# Design review: a nanobody against a phage regulatory protein from Enterobacterales

The nanobody covered a surface of this phage regulatory protein made up of a strand near the N-terminus and the helices beside it. The strand offered backbone hydrogen-bonding groups and a row of isoleucines, while the helices presented a mix of hydrophobic and polar side chains.

Target sequence: MATLISIYIPKAKLTTKEFAELHGMKPRTVRSWCEKGILSQDKKSHKNSRNTIHYLKYIERQTRQALGHNRFQIIVGREPSCTQ

Starting nanobody: QVQLQESGGGLVQAGGSLRLSCAASGRTSSIFSTGWYRQAPGKEREFVATISRAGILIYADSVKGRFTISRDNAKNTVYLQMNSLKPEDTAVYYCAAALPDPDNDGPYRESDMDYWGQGTQVTVSS

Computed backbone of the complex, before any changes:
């Protein structure tokens, strides 16, 4: 099925701090969302692993909910260049 | 509380380029997402592109690779660089901006836009 829109995001996974900065939230609020399951995180694999938020998964879910369909693609990294 | 002013429309030959500008004034710090919609005569308004405060870029597939949305925060202005224009791109282009919705962080549906500009005509001749 052909896609209707393309969504460009900077990174597929973010730390709590990065998510908070990008979305204008306090880090404490982002951690609360993770605890409540609103934001998905990687399972910790080691005692010193940093928690990371599955940002791609979050954006995909939000976009599908908003559009009511899945005819979109998410592209991570730099947008297609069209320099003036 | 927020005013949007488009500029940069005009007449251009197919294959040409235009850059649209959307200058925001008023309580601009509250804007979460800014974007462009277009409406050709006798057709429904359609989505073109948005850029969010977080830097998320969304393009309709019909313009992907040809149009680029960007933002200059110092000027509170969002741009749409339109390259490789086709007659099918002929339309009135509207700037629109959305406020944050705590229940919905990502959607850029037309119904979610809180403010609209007056529109600027783009005409692409063959």
């Amino acid at each position: 099925m052909a896609t209707l829109i393309s969504i460009y995001i900077p990174k597929a996974k973010l730390t709590t701090k990065e998510f908070a900065e990008l979305h204008g939230m306090k880090p404490r609020t982002v951690r609360s969302w993770c605890e409540k399951g609103i934001l998905s995180q990687d399972k910790k694999s080691h005692k010193n692993s940093r928690n990371t938020i599955h940002y791609l998964k979050y954006i995909e879910r939000q976009t599908r909910q908003a559009l009511g369909h899945n005819r979109f693609q998410i592209i991570v990294g730099r947008e297609p260049s069209c320099t003036q | 509380q927020v005013q949007l002013q488009e500029s940069g429309g005009g007449l251009v030959q197919a294959g040409g380029s235009l850059r649209l500008s959307c200058a925001a004034s008023g309580r601009t710090s509250s804007i979460f997402s800014t974007g462009w919609y277009r409406q050709a005569p006798g057709k429904e308004r359609e989505f073109v592109a948005t850029i969010s405060r977080a830097g998320i870029l969304i393009y309709a597939d019909s313009v992907k690779g040809r149009f680029t949305i960007s933002r200059d925060n110092a000027k509170n202005t969002v741009y749409l660089q339109m390259n490789s224009l086709k007659p099918e791109d002929t339309a009135v282009y509207y700037c629109a901006a959305a406020l944050p919705d705590p229940d919905n962080d990502g959607p850029y549906r037309e119904s979610d836009m809180d403010y609209w500009g007056q529109g600027t005509q783009v005409t692409v001749s063959s």

Numbering is sequential along each chain and follows no antibody scheme. All structures and effects on binding were computed by a predictive model, and none was measured.

In the starting design, CDR2 residues L57 and Y59 and framework residue D61 paired their backbones with target Y8, S6 and L4, respectively. Binder I56 rested against target I9, and binder I58 against target I5 and I7. From CDR3, D105 hydrogen-bonded to target Y58, and R109 to the backbone of target A66. Each candidate was built on and compared with the best design so far, called the reference.

## CDR2 and CDR3 along the strand and helices

G55F, in CDR2, left predicted binding about the same. Both glycine and phenylalanine only grazed target Y8, so the added ring found no real packing partner. Binder D61 also lost its packing against target I5. The starting design remained the reference.

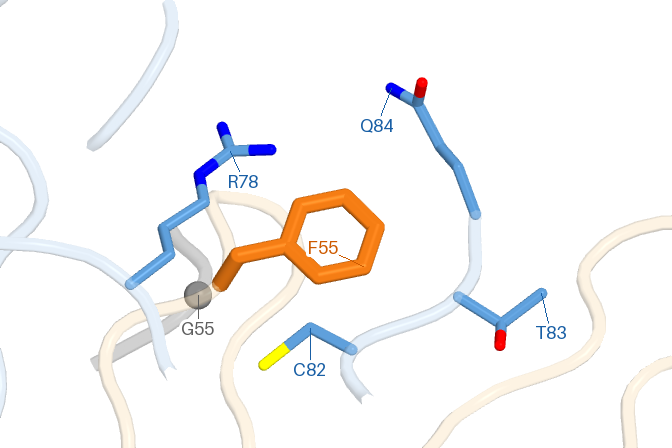
G55F near target R78, C82, T83 and Q84, with the old side chain in gray, the new one in orange and target residues in blue. Throughout, dashed lines are the polar contacts of just the one model drawn; a bond that most other predictions lack is treated as absent in the text.

A candidate combining I56N in CDR2 with N104T and R109Y in CDR3 was expected to be a weaker binder. Previously, I56 had packed against target I9, N104 had brushed target A66, and R109 had bonded to that alanine's backbone. The candidate could not be placed reliably, so its contacts were unknown, and it was set aside.

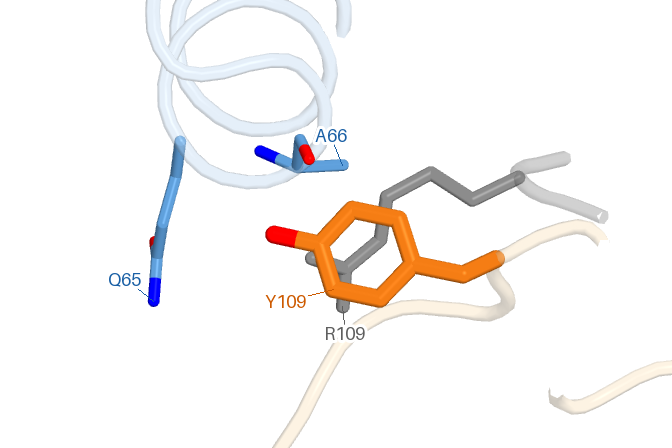
R109Y beside target Q65 and A66, with the candidate laid onto the reference pose.

Together, I56K, Y59Q and R109W were computed to be unfavorable and were not kept. They put a charge where the binder had met target I9, removed the ring lying against target Y8, and replaced the arginine bonded to target A66. Poorer hydrophobic packing along the strand was a plausible cause, but no dependable pose emerged to support it.

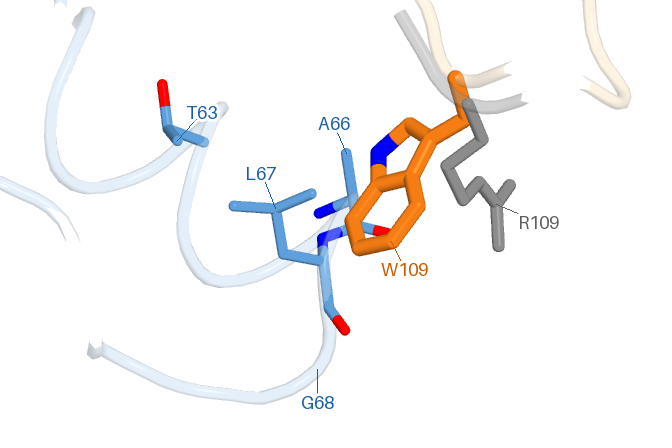
R109W near target T63, A66, L67 and G68, with the candidate laid onto the reference pose.

With D103G in CDR3, predicted binding was stronger. The aspartate had made no steady target contact, whereas the glycine backbone hydrogen-bonded to target Q62. Glycine allows backbone angles that other residues resist, which may have let the loop settle against the helix. Although binder D61 lost its packing against target I5, this candidate became the reference.

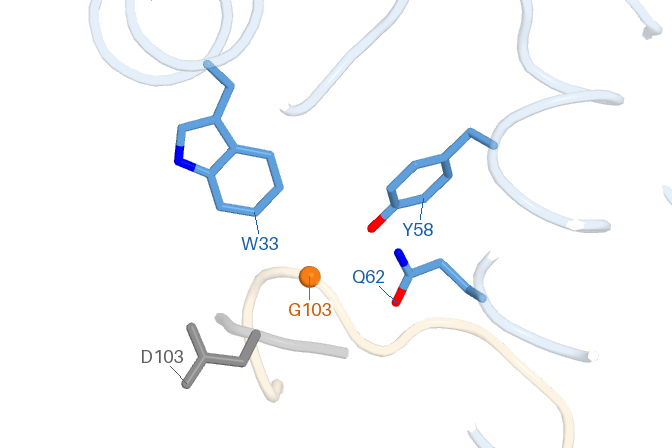
D103G near target W33, Y58 and Q62, with the previous binder laid onto the new pose.

I56V, L57E and R109P were jointly expected to reduce affinity. V56 kept target I9 but exchanged target I59 for Y55. E57 preserved the backbone bond to target Y8, lost packing with target E79 and formed a salt bridge with target R78. P109 gave up the bond to target A66 and lay against target I5 and L67, while binder Y108 reached target T63 and A66. The new contacts apparently did not offset what was lost, and the reference stood.

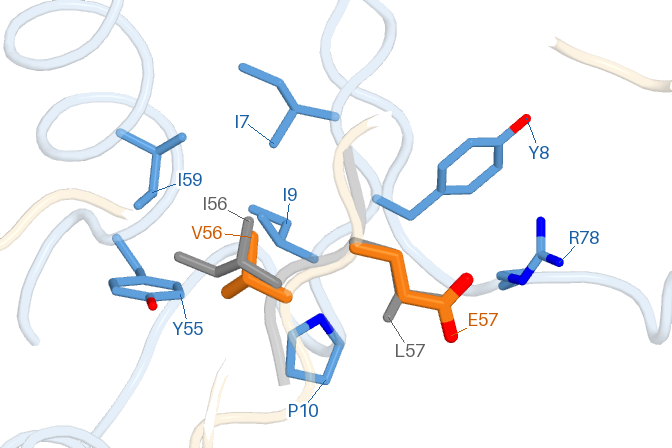
L57E and I56V among target I7, Y8, I9, Y55, I59 and R78.

Predicted binding was far weaker when the CDR1 substitution F32M accompanied I56W and Y59T. In the reference, F32 had touched target H23, I56 target I9 and I59, and Y59 target Y8 and P80. Tryptophan may have been too bulky for its site, but two aromatic contacts were removed at the same time and the pose was uncertain. None of these substitutions was retained.

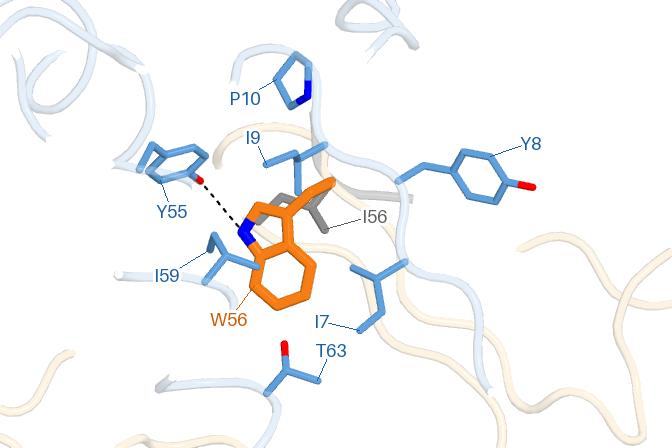
I56W among target I7, Y8, I9, Y55, I59 and T63.

The candidate carrying F32V, I56P and D105L was expected to be a much weaker binder and was dropped. It had no trustworthy pose. Leucine could not reproduce the hydrogen bonds from D105 to target H23 and Y58, valine shortened the side chain facing target H23, and proline may have distorted CDR2 beside target I9. Their separate effects could not be told apart.

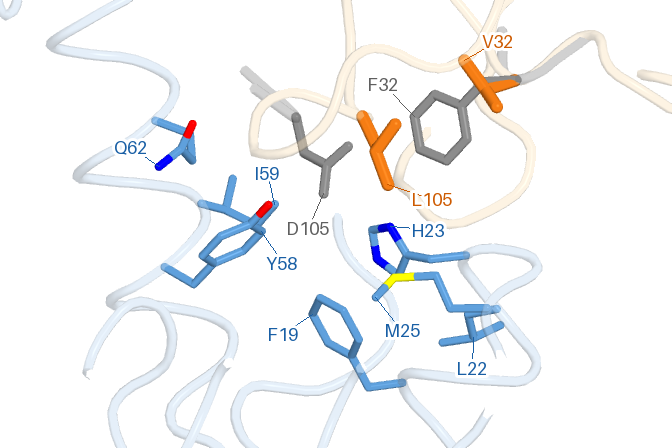
D105L and F32V near target F19, L22, H23, Y58 and I59, with the candidate laid onto the reference pose.

## The helical face around target H23 and I59

A54W, in CDR2, was computed to be unfavorable. Alanine had fitted against target L22 and H23, whereas tryptophan contacted target E21 and L22. Binder D61 regained its packing with target I5, but the large ring may have been hard to accommodate so near the helix. Alanine stayed.

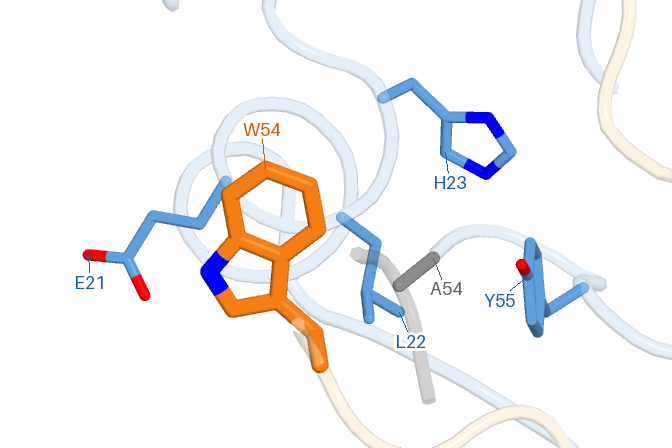
A54W beside target E21, L22, H23 and Y55.

The single CDR3 substitution D105F was expected to enhance affinity. Aspartate had hydrogen-bonded to target H23 and Y58, while phenylalanine packed against target H23 and I59. This partly hydrophobic patch probably suited a ring better than a carboxylate, which is costly to remove from water. Binder D61 also gained packing with target I5 and a bond to the backbone of target S6. D105F joined D103G in the reference.

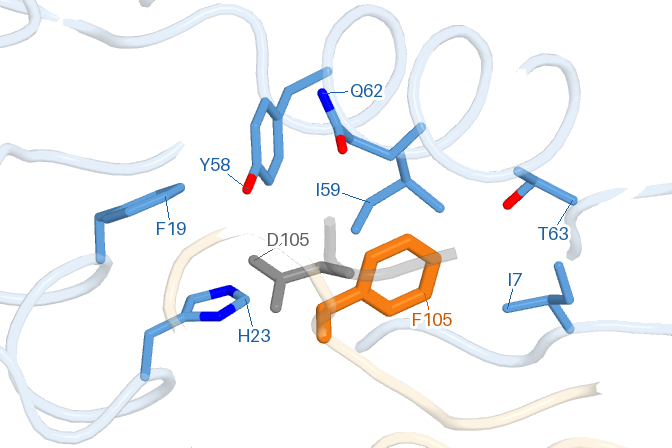
D105F among target F19, H23, Y58, I59 and Q62.

Combining S52H and I58Y in CDR2 with F105Q made predicted binding weaker. Binder position 52 had no steady contact before or after. The tyrosine at binder position 58 kept target I7 but lost I5, and Q105 left target H23 and I59, merely brushing A66. Binder Y59 lost a hydrogen bond to target E79, and binder D61 lost one to target T3 along with its packing against I5. Either hydrophobic loss could have contributed, and the reference was unchanged.

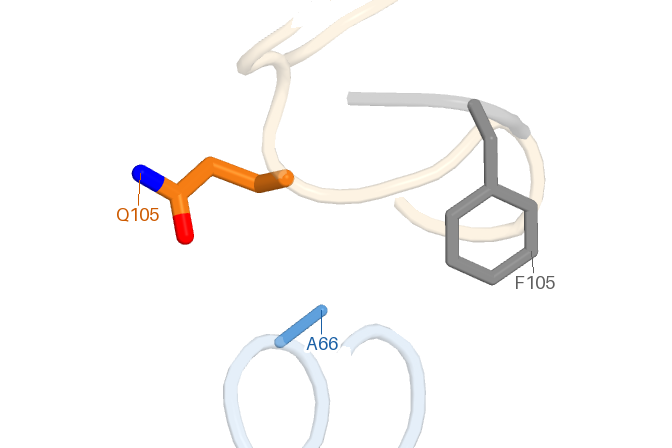
F105Q near target A66, with the previous binder laid onto the new pose.

F32Y alone was computed to be roughly neutral. The CDR1 phenylalanine had only skimmed target L22 and H23 in this reference, and tyrosine added a hydrogen bond to H23. Such a bond may gain little when it merely replaces one to water. The candidate was not adopted.

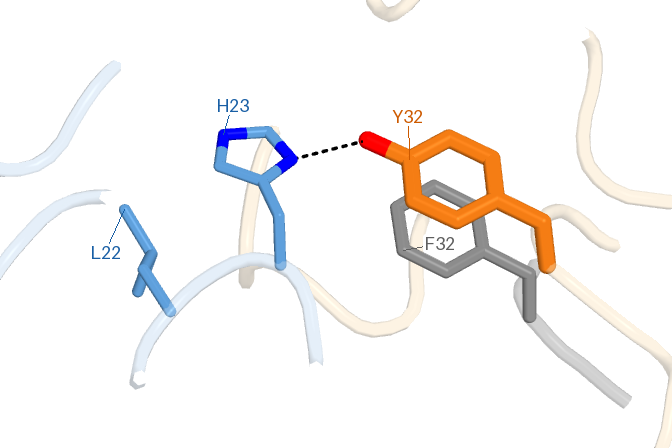
F32Y beside target L22 and H23.

A candidate with F32Y, G55E and G106T was expected to be a stronger binder. Y32 made only marginal contact with target H23. E55 packed against target L22, where glycine had just grazed target Y8. In CDR3, T106 replaced a glycine without steady contacts, packing against target I7 and hydrogen-bonding to target T63, a pairing suited to threonine's methyl and hydroxyl groups. Binder A54 gained target H23, and binder F105 gained target F19 and a backbone bond to Q62. No substitution could be credited alone, and all three entered the reference.

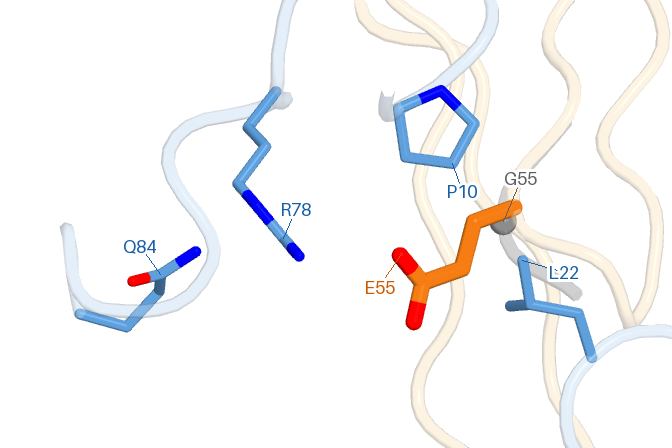
G55E with target P10, L22, R78 and Q84.

Predicted binding was essentially unchanged by L57I, Y59F and F105Y. I57 and F59 preserved the backbone bonds to target Y8 and S6, although I57 no longer reached target E79. Y105 kept target H23, Y58, I59 and Q62 but lost F19 and W33. Binder N104 and T106 gained packing with target A66 and T63, respectively. These conservative changes seemed to balance out, and the reference was retained.

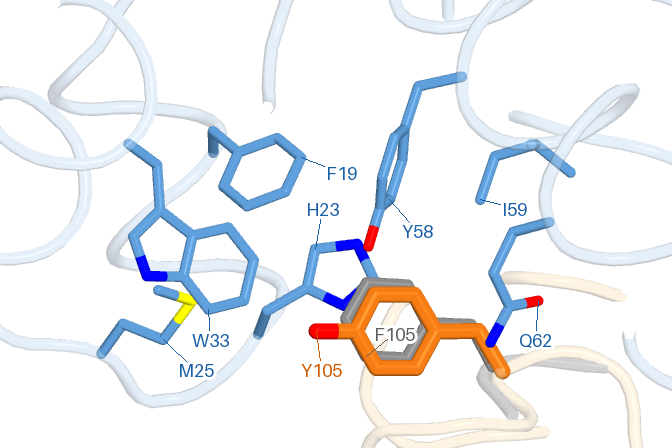
F105Y among target F19, H23, W33, Y58, I59 and Q62.

## The strand's isoleucines and the neighboring helices

I58D was computed to be strongly unfavorable and was not kept. The CDR2 isoleucine had covered target I5 and I7, and with aspartate the nanobody could not be placed with confidence. A charge facing these hydrocarbon side chains would probably have had to shed water without gaining a polar partner.

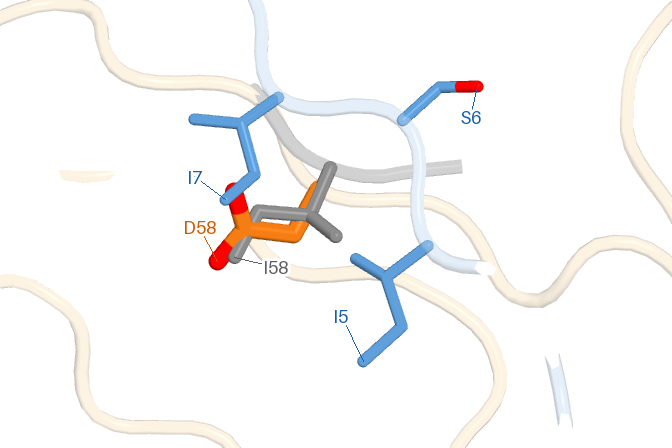
I58D beside target I5, S6 and I7.

I56L was expected to reduce affinity sharply. Both isomers packed against target I9, so the contacts did not explain the result. Isoleucine branches closer to the backbone and favors extended conformations, which may have mattered beside the paired strand. The reference kept I56.

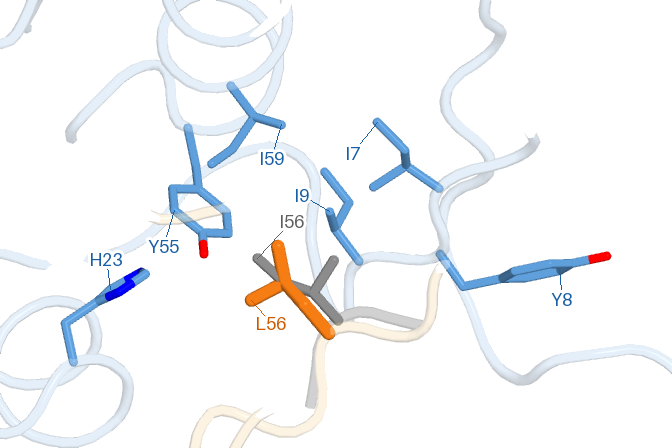
I56L among target I7, Y8, I9, H23, Y55 and I59.

With F105Y, T106Y and R109Y together in CDR3, predicted binding was far weaker. Y105 gained hydrogen bonds to target T63 and the backbone of I59, but lost target F19, H23 and W33 and the bond to Q62. Y106 still bonded to target T63 but left I7, and Y109 kept the bond to target A66 but left L67. Binder A54 also lost target H23. Since F105Y had been tolerated in another combination, the other tyrosines or crowding among all three seemed likelier causes. The candidate was set aside.

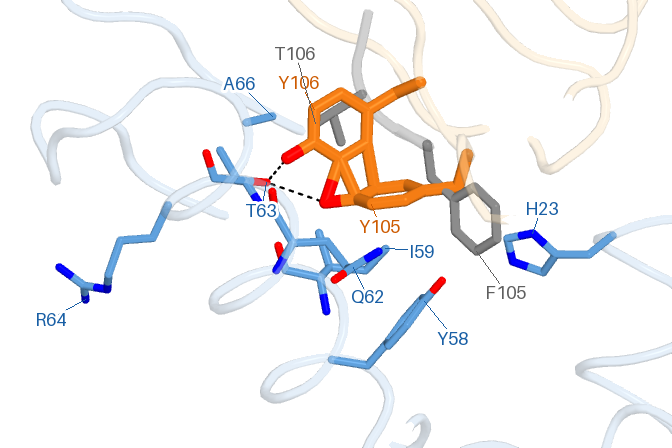
F105Y and T106Y near target H23, Y58, I59, Q62 and T63.

The I58N candidate was expected to be a much weaker binder. Asparagine still touched target I7 but lost I5, while binder F105 lost target I59 and binder T106 lost target I7. Taken with I58D, this suggested that the position needed hydrophobic bulk, since even an uncharged polar residue was costly. Isoleucine stayed.

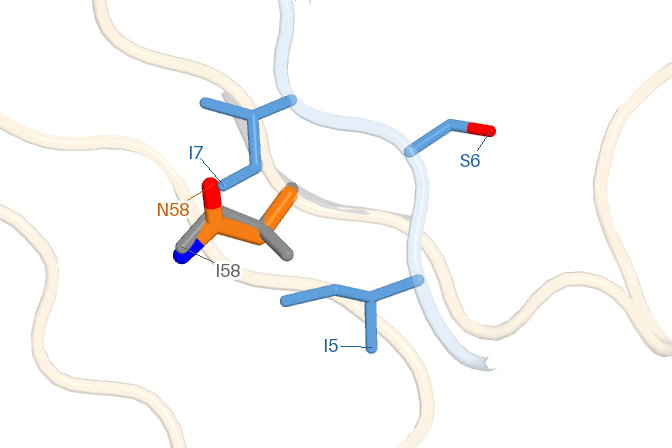
I58N beside target I5, S6 and I7.

Y32G, in CDR1, was computed to be unfavorable and was not adopted. Tyrosine had only brushed target H23, and glycine made no steady contact. Further losses appeared in CDR3, where F105, T106 and R109 stopped packing against target Q62, I7 and L67, respectively. The ring may therefore have helped indirectly, by supporting that loop.

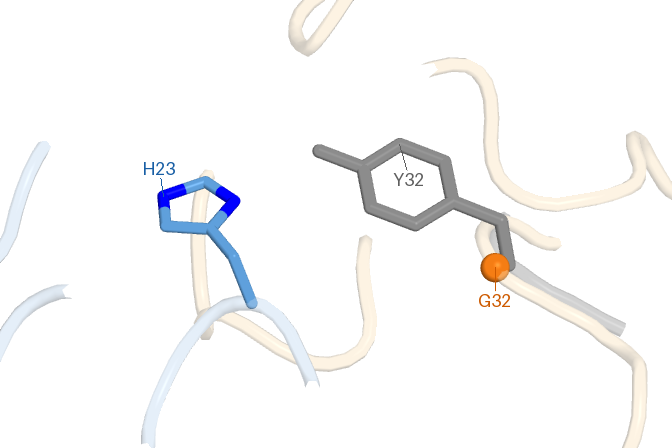
Y32G near target H23.

## The interface as a whole

The best design carried F32Y, G55E, D103G, D105F and G106T. Its predicted binding was far stronger than that of the starting nanobody, and its interface was modelled with moderate confidence.

Final nanobody: QVQLQESGGGLVQAGGSLRLSCAASGRTSSIYSTGWYRQAPGKEREFVATISRAEILIYADSVKGRFTISRDNAKNTVYLQMNSLKPEDTAVYYCAAALPDPGNFTPYRESDMDYWGQGTQVTVSS

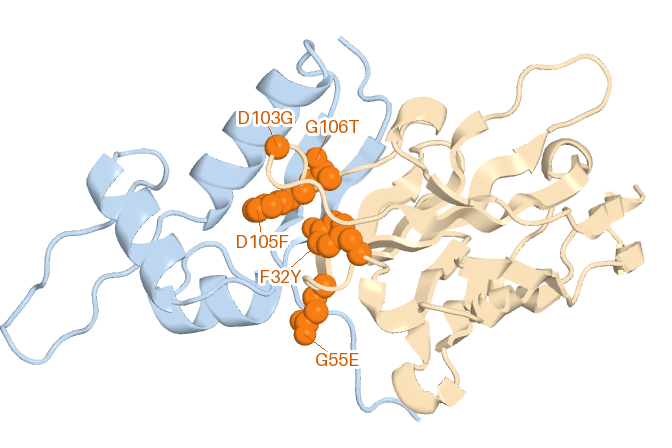
The final complex, with the target in pale blue, the binder in pale orange and the side chains that differ from the start as orange spheres.

Along the target's strand, the predictions favored backbone pairing through binder positions 57, 59 and 61, with isoleucines at 56 and 58 covering target I9, I5 and I7. Conservative substitutions at binder 57 and 59 were tolerated in combination. Polar residues at 58, and even leucine at 56, carried large predicted penalties.

Against the helices, the predictions favored glycine at binder 103 and an aromatic ring at 105, where phenylalanine lay among target F19, H23, W33, Y58, I59 and Q62. Threonine at binder 106, bridging target I7 and T63, and glutamate at 55 were supported only as part of a group. Binder R109 held the backbone of target A66, and every candidate replacing it had weaker predicted binding, though none changed it alone. The predictions also favored keeping an aromatic residue at binder 32 and a small one at 54, and avoiding a cluster of tyrosines at 105, 106 and 109.